# Substitutions in a nanobody against a DUF2071 domain-containing protein

The starting nanobody sat against strands and neighbouring loops of its target, making contact through CDR1 and CDR3. The target was a DUF2071 domain-containing protein from Candidatus Poseidoniales, or possibly one domain of it. All structures and binding effects described here were computed, not measured.

Target: MSRFKIEQWSEICPFFISFFSTIKGEVVQDENQISFSSHPDSVDTSIQLFRDGTFGATMPLHGIESKVAEVHFQTELHCITFTGEKIQYTYRIPPQLIPHGGI

Starting nanobody: QVQLQESGGGLVQAGGSLRLSCAASGRTFTIRIMGWFRQAPGKEREFVAAIRWSDGSTYDADSVKGRFAISRDNAKNTVYLQMNSLKPEDTAVYYCAASRIGLGMANSRYYAYWGQGTQVTVSS

Folding the sequences together gives this model.
Amino acid sequence: MSRFKIEQWSEICPFFISFFSTIKGEVVQDENQISFSSHPDSVDTSIQLFRDGTFGATMPLHGIESKVAEVHFQTELHCITFTGEKIQYTYRIPPQLIPHGGI
Amino acid sequence: QVQLQESGGGLVQAGGSLRLSCAASGRTFTIRIMGWFRQAPGKEREFVAAIRWSDGSTYDADSVKGRFAISRDNAKNTVYLQMNSLKPEDTAVYYCAASRIGLGMANSRYYAYWGQGTQVTVSS
Repeated sequence: MSRFKIEQWSEICPFFISFFSTIKGEVVQDENQISFSSHPDSVDTSIQLFRDGTFGATMPLHGIESKVAEVHFQTELHCITFTGEKIQYTYRIPPQLIPHGGI
Repeated sequence: QVQLQESGGGLVQAGGSLRLSCAASGRTFTIRIMGWFRQAPGKEREFVAAIRWSDGSTYDADSVKGRFAISRDNAKNTVYLQMNSLKPEDTAVYYCAASRIGLGMANSRYYAYWGQGTQVTVSS
């Protein structure tokens, strides 16, 4: 299962950690939020998701703030789709942050 | 994670100036925005000013625009708030805060790290 309603927070957080586990950057979780930030020497991106569905994300050329009810992890596509009453936003991991499969 | 320590608060006469400092330590490489908030007794915490780390751009609340200026130290993880032309209405506890996300500069929700605050008192 890779699609969650925001109320499934206890299931979202482990998936978020797993999703970013191979991506260059850092995940930080506390009681009410989970977030990913890239390292400063690579492409600048961040995303933060709150327990109540509030989220924000930044990319080099855009930023977005909204509120969502559903999170869909698409690990093989390196993206997460966030869906709310008035929005659908896909956070796509910049390729520079994805480790190459070769040695 | 990140620890924030404010300094420079105190008592000052109306029309005077004061400079607050905030030093960040720990895993500071994740910081995208640093800012100042304030809270007067019986009031909600309000945004004062913020600076984006990547390009140094600043954003000030309308209530302090032209009187306060946020800046940063090039060599350190330190931000400053220069407060000029102080008024009794500026009396509050001033909090330094840091965000790991590069947007919502005035939105306290996005600030993950908070200092303990420093008191500023402006007397008539």

Numbering is sequential along each chain, without an antibody numbering scheme. In CDR1, the nanobody's Arg27 and Arg32 formed salt bridges with the target's Glu26 and Asp44. In CDR3, Arg100 hydrogen-bonded to a target strand, Ile101, Leu103 and Tyr110 lay around target Gly56 and Thr58, and Arg109 paired with target Asp52.

Each round altered the nanobody and was compared with the reference, the best design so far, initially the starting design.

## Round 1: leucine in place of Phe29

Phe29 in CDR1 rested against the target's Glu26, His39 and Pro40. With leucine, predicted binding was essentially unchanged, and the reference stayed. Leu29 touched only Pro40, while nanobody Tyr113 gained a hydrogen bond to target Asp30 and Arg100 lost one to target Ser35. The aromatic ring appeared dispensable.

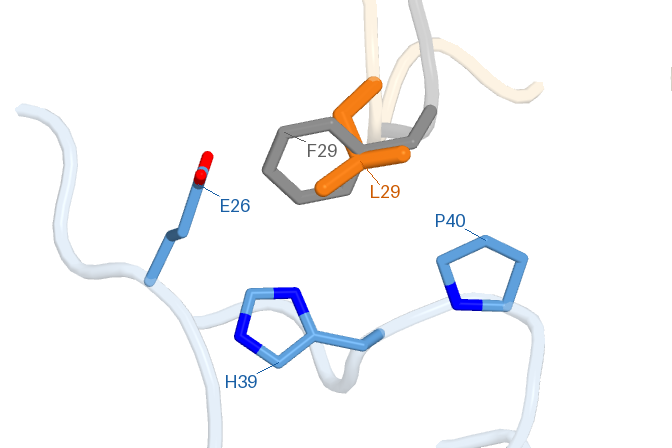
Leucine in place of Phe29 near target Glu26, His39 and Pro40, with the old side chain gray, the new one orange and target residues blue. The close-ups each come from a single predicted structure, whose polar contacts are dashed; some don't hold up in repeat predictions, and the text doesn't count them.

## Round 2: asparagine in place of Arg32, threonine in place of Gly102

Besides pairing with target Asp44, Arg32 hydrogen-bonded to the backbone of target Ser38. Gly102 in CDR3 grazed target Ser46 and Thr58. The pair was predicted to be very harmful and was dropped. No reliable binding pose emerged. Asparagine lacks arginine's charge and reach, and threonine may have crowded the loop, but their effects were not separated.

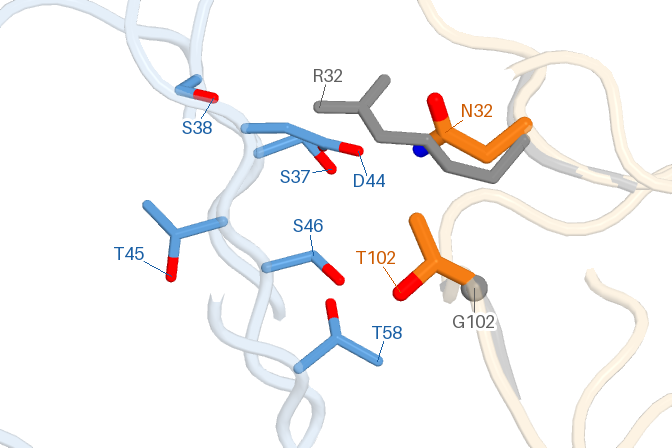
Asparagine in place of Arg32 and threonine in place of Gly102, laid onto the earlier design's pose near target Ser38, Asp44, Ser46 and Thr58.

## Round 3: phenylalanine in place of Gly104, threonine in place of Asn107

In CDR3, the backbone of Gly104 hydrogen-bonded to target Glu65, which Asn107 only brushed. This variant came out behind in the prediction and was set aside. Its placement was uncertain. Glycine permits backbone shapes that phenylalanine resists, although the threonine could also have been responsible.

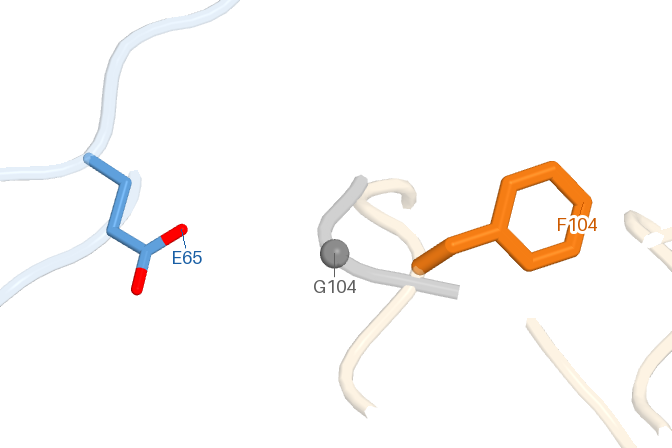
Phenylalanine in place of Gly104 beside target Glu65.

## Round 4: tyrosine in place of Phe29, lysine in place of Arg100

Phe29 lay against target Glu26, His39 and Pro40, while Arg100 contacted target Val28 and hydrogen-bonded to Ser35 and Ser37. Predicted binding was reduced, so neither substitution was kept. The model gave no dependable pose. Lysine retains the charge but offers fewer hydrogen-bonding options, a plausible cost, though tyrosine's share was unknown.

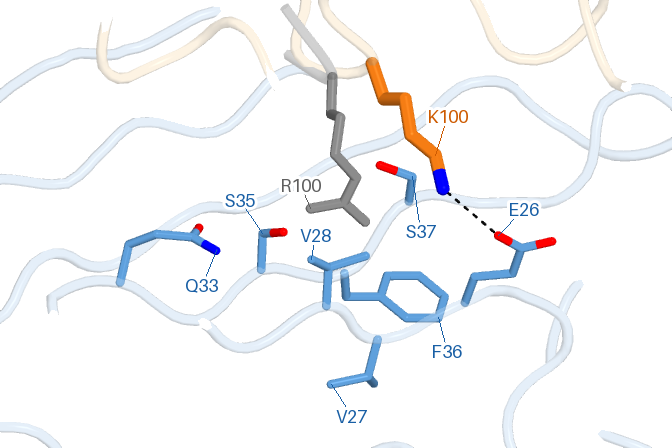
Lysine in place of Arg100 near target Val28, Ser35 and Ser37.

## Round 5: lysine in place of Leu103

Leu103 in CDR3 covered the target's Thr58, Gly63 and Glu65. Lysine was expected to reduce affinity sharply and was rejected. The nanobody could not be placed with confidence. Despite the nearby glutamate, this site probably suited nonpolar packing better than a charge that is costly to strip of water.

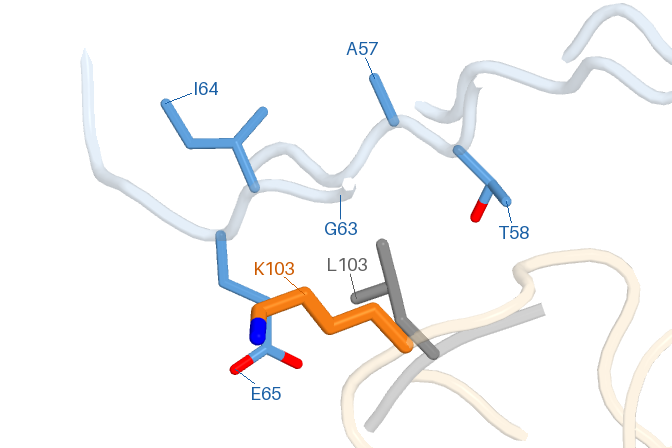
Lysine in place of Leu103 near target Thr58, Gly63 and Glu65.

## Round 6: methionine in place of Phe29

The ring of Phe29 met target Glu26, His39 and Pro40. Methionine was predicted to be harmless but no real gain, leaving the reference as it was. Met29 retained His39 and Pro40, and nanobody Thr30 also reached His39. This target loop seemed to accept nonpolar side chains of different shapes.

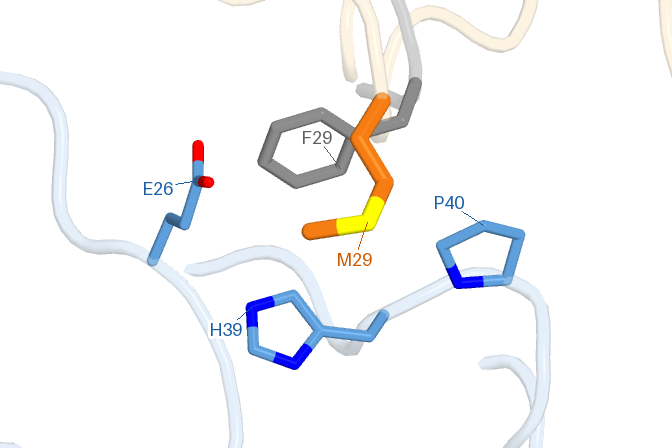
Methionine in place of Phe29 near target Glu26, His39 and Pro40.

## Round 7: phenylalanine in place of Leu103

Leu103 sat on target Thr58, Gly63 and Glu65. The variant came out about level in the prediction and was not adopted. Phe103 lay on target Gly56, Ala57 and Glu65, while nanobody Ile101 and Tyr110 lost contact with Gly56. The ring apparently redistributed the packing without adding to it.

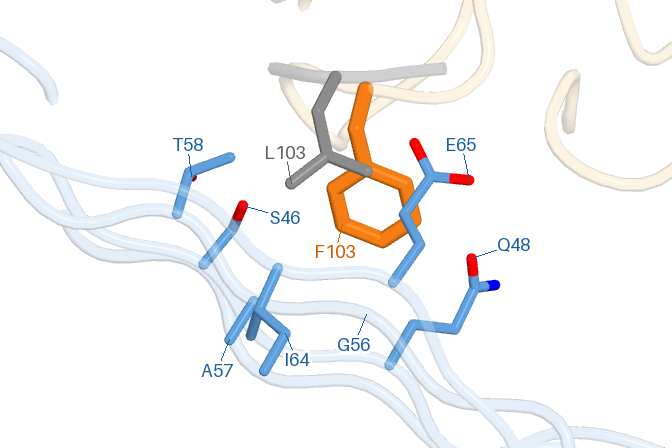
Phenylalanine in place of Leu103 near target Gly56, Ala57, Thr58 and Glu65.

## Round 8: leucine in place of Arg27, arginine in place of Thr30

In CDR1, Arg27 formed a salt bridge with target Glu26, which Thr30 scarcely reached. Predicted binding hardly moved, and the reference stood. Leu27 had no lasting target contact, but Arg30 took over the salt bridge. Either position could apparently supply the positive charge.

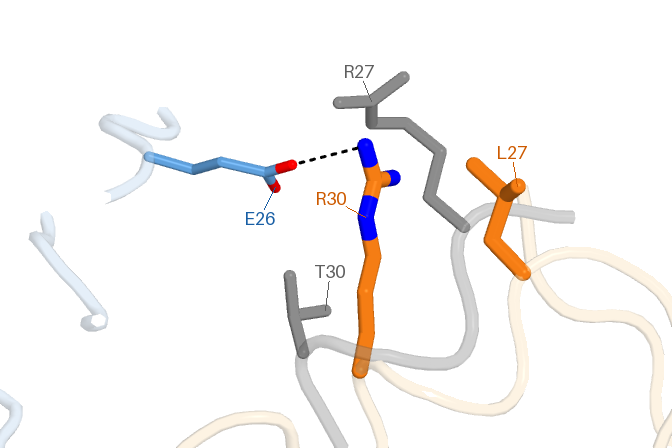
Leucine in place of Arg27 and arginine in place of Thr30 beside target Glu26.

## Round 9: glutamine in place of Arg100

Arg100 leaned on target Val28 and hydrogen-bonded to Ser35 and Ser37. Glutamine was predicted to be harmful and was discarded. No trustworthy pose remained. Since this substitution stood alone, it suggested that a shorter, neutral amide could not replace arginine's reach and guanidinium group.

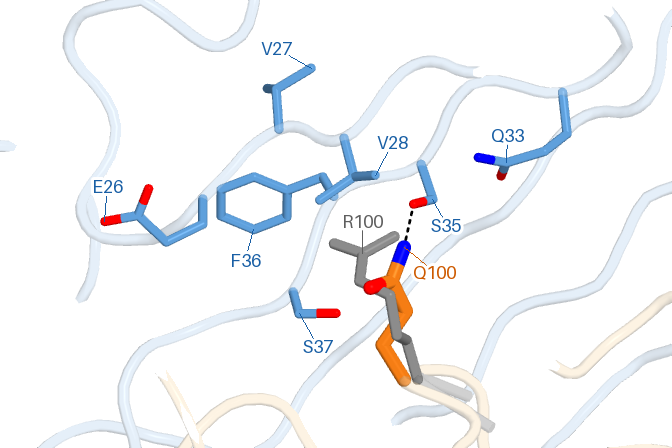
Glutamine in place of Arg100 near target Val28, Ser35 and Ser37.

## Round 10: glycine in place of Leu103

Leu103 supplied nonpolar contact with target Thr58, Gly63 and Glu65. With glycine the modelled interface deteriorated, and the starting design remained the reference. The pose became uncertain, probably because removing the side chain sacrificed packing and loosened the loop.

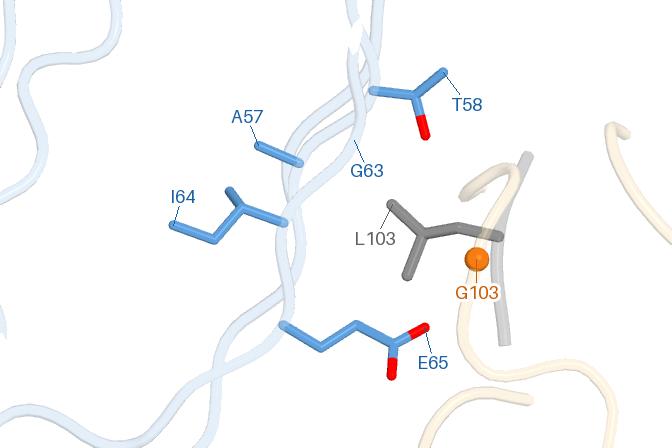
Glycine in place of Leu103 near target Thr58, Gly63 and Glu65.

## Round 11: isoleucine in place of Leu103, tryptophan in place of Tyr110

Leu103 touched target Thr58, Gly63 and Glu65. Tyr110, also in CDR3, lay against target Phe50, Gly56 and Glu65, hydrogen-bonding to Glu65 and the Phe55 backbone. The modelled interface improved greatly, and this variant became the reference.

Ile103 exchanged target Thr58 for Gly56. Trp110 lost the backbone hydrogen bond but kept the one to Glu65, and its packing spread to target Gln48, Thr54 and Phe55. Because Gly56 has no side chain, it plausibly left room for a broad indole ring on the strands. Neither substitution was tried alone, so the gain belonged to the pair.

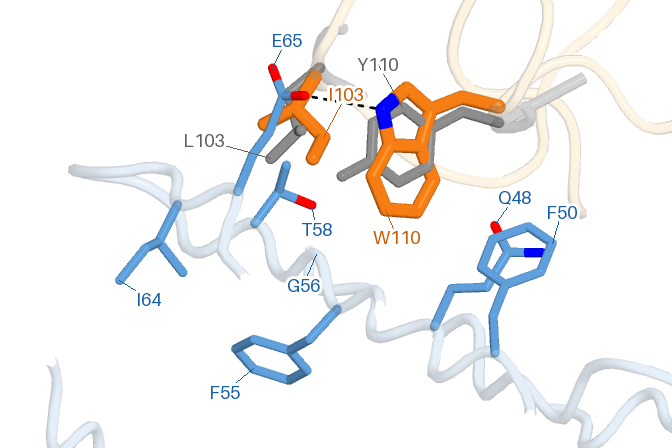
Isoleucine in place of Leu103 and tryptophan in place of Tyr110 near target Gln48, Phe50, Phe55, Gly56 and Glu65.

## Round 12: leucine in place of Phe29, alanine in place of Gly102

Phe29 still contacted target Glu26, His39 and Pro40, and Gly102 skimmed target Ser46 and Thr58. Predicted binding was improved, and both substitutions entered the reference.

Leu29 touched Pro40, and Ala102 only grazed Thr58. Nanobody Arg100 lost a hydrogen bond to target Gln33 but gained bonds to target Ser46 and the Glu26 backbone. Alanine may have steadied CDR3. Leucine alone had been neutral, but on an earlier reference, so the credit could not be firmly divided.

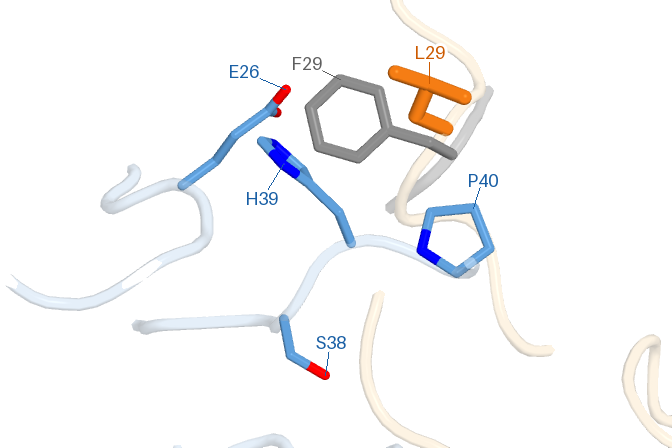
Leucine in place of Phe29 near target Glu26, Ser38, His39 and Pro40.

## Round 13: isoleucine in place of Ala112

Ala112 in CDR3 made no persistent contact with the target. Isoleucine was expected to enhance affinity and was carried forward. It reached target Val28 and Gln33, and nanobody Ile101 gained contact with target Gln48, although Trp110 lost its hydrogen bond to target Glu65. The larger, branched side chain probably covered strand surface that alanine could not reach.

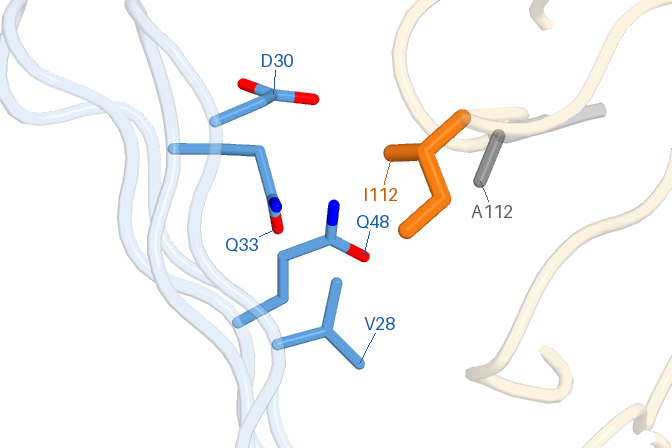
Isoleucine in place of Ala112 near target Val28, Asp30, Gln33 and Gln48.

## Round 14: phenylalanine in place of Tyr113

Tyr113 in CDR3 made only glancing contact with target Val28. The substitution was predicted to be harmless, without a clear benefit, and was not retained. Phe113 remained equally peripheral, and nanobody Trp110 regained its hydrogen bond to target Glu65. The tyrosine hydroxyl seemed to matter little.

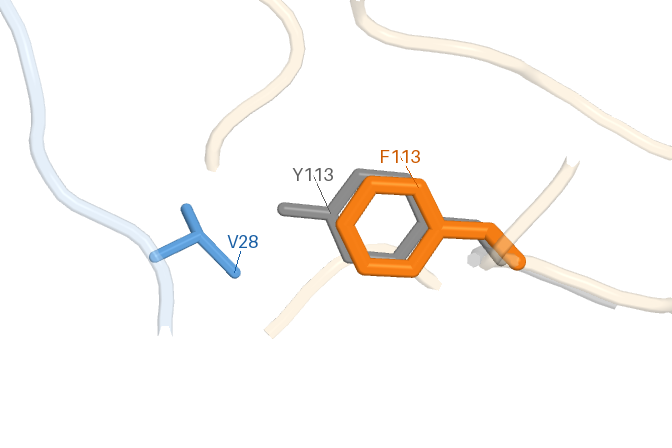
Phenylalanine in place of Tyr113 beside target Val28.

## Round 15: isoleucine in place of Thr30, serine in place of Arg109

Thr30 by now rested on target Glu26 and Ser37. Arg109 lay against target Phe50, paired with Asp52 and hydrogen-bonded to Thr54. The variant fell far behind in the prediction and was dropped. Ile30 kept only Glu26, and Ser109 barely reached Phe50. Losing the arginine's salt bridge and packing was a likely cause, though the isoleucine may have contributed.

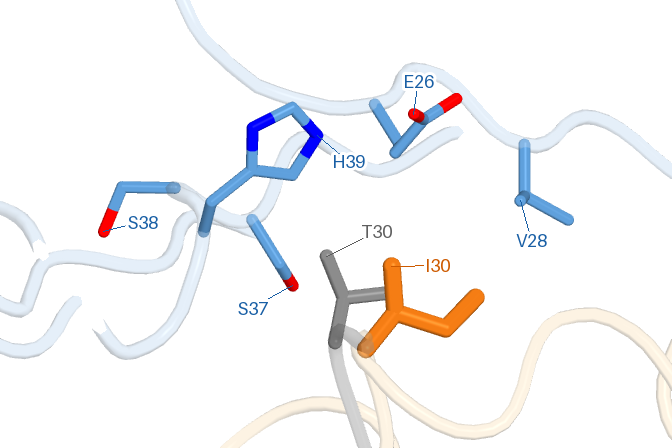
Isoleucine in place of Thr30 near target Glu26, Val28 and Ser37.

## Round 16: leucine in place of Arg100, tyrosine in place of Gly104

Arg100 touched target Val28 and made hydrogen bonds with Glu26, Ser35, Ser37 and Ser46, while Gly104 now only brushed target Glu65. Predicted binding was greatly reduced, and the reference was kept.

Leu100 preserved the Val28 contact and its own backbone bonds to Ser37 and Ser46, but lost the bonds to Glu26 and Ser35. Tyr104 settled against Glu65. The missing guanidinium group fitted the earlier results at position 100, although a bulky residue at 104 had also featured in an unfavorable pair.

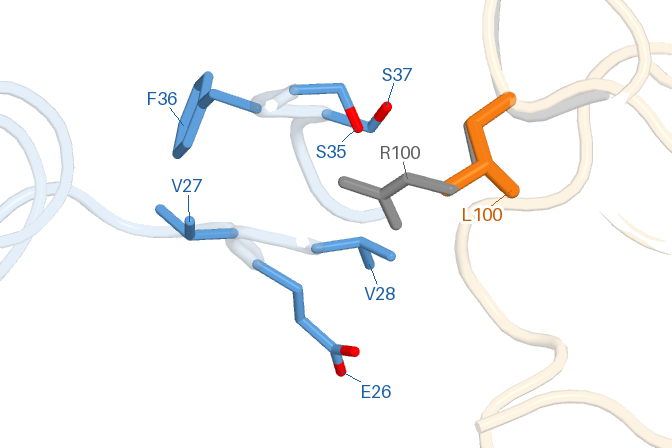
Leucine in place of Arg100 near target Glu26, Val28, Ser35 and Ser37.

## The final design

The best design was the reference from round 13, which carried Leu29, Ala102, Ile103, Trp110 and Ile112. It came out far ahead of the start in the prediction, with a confidently modelled interface.

Final nanobody: QVQLQESGGGLVQAGGSLRLSCAASGRTLTIRIMGWFRQAPGKEREFVAAIRWSDGSTYDADSVKGRFAISRDNAKNTVYLQMNSLKPEDTAVYYCAASRIAIGMANSRWYIYWGQGTQVTVSS

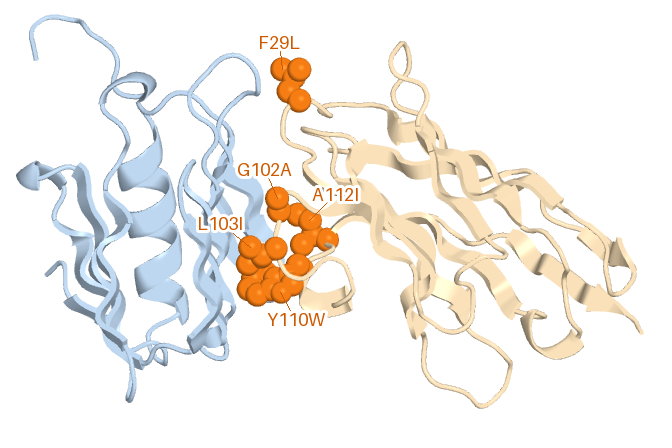
The final complex, with the target pale blue, the nanobody pale orange and side chains that differ from the start as orange spheres.

## What the predictions favored

The predictions favored nonpolar CDR3 side chains across the target's strands: Ile101, Ile103 and Trp110 around target Gly56, and Ile112 against target Val28 and Gln33. Arginines supplied the polar contacts, with Arg100 along target Ser35 and Ser37, Arg32 at target Asp44, Arg109 at target Asp52, and Arg27 or Arg30 at target Glu26. Nanobody position 29 accepted phenylalanine, leucine or methionine against target Pro40, and position 113 tolerated loss of its hydroxyl.

The clearest substitutions to avoid were lysine or glycine at nanobody position 103 and glutamine at 100. Other replacements of Arg100, removal of Arg32 or Arg109, threonine at 102 and aromatic residues at 104 were also disfavored, but only in pairs, which left their individual costs uncertain.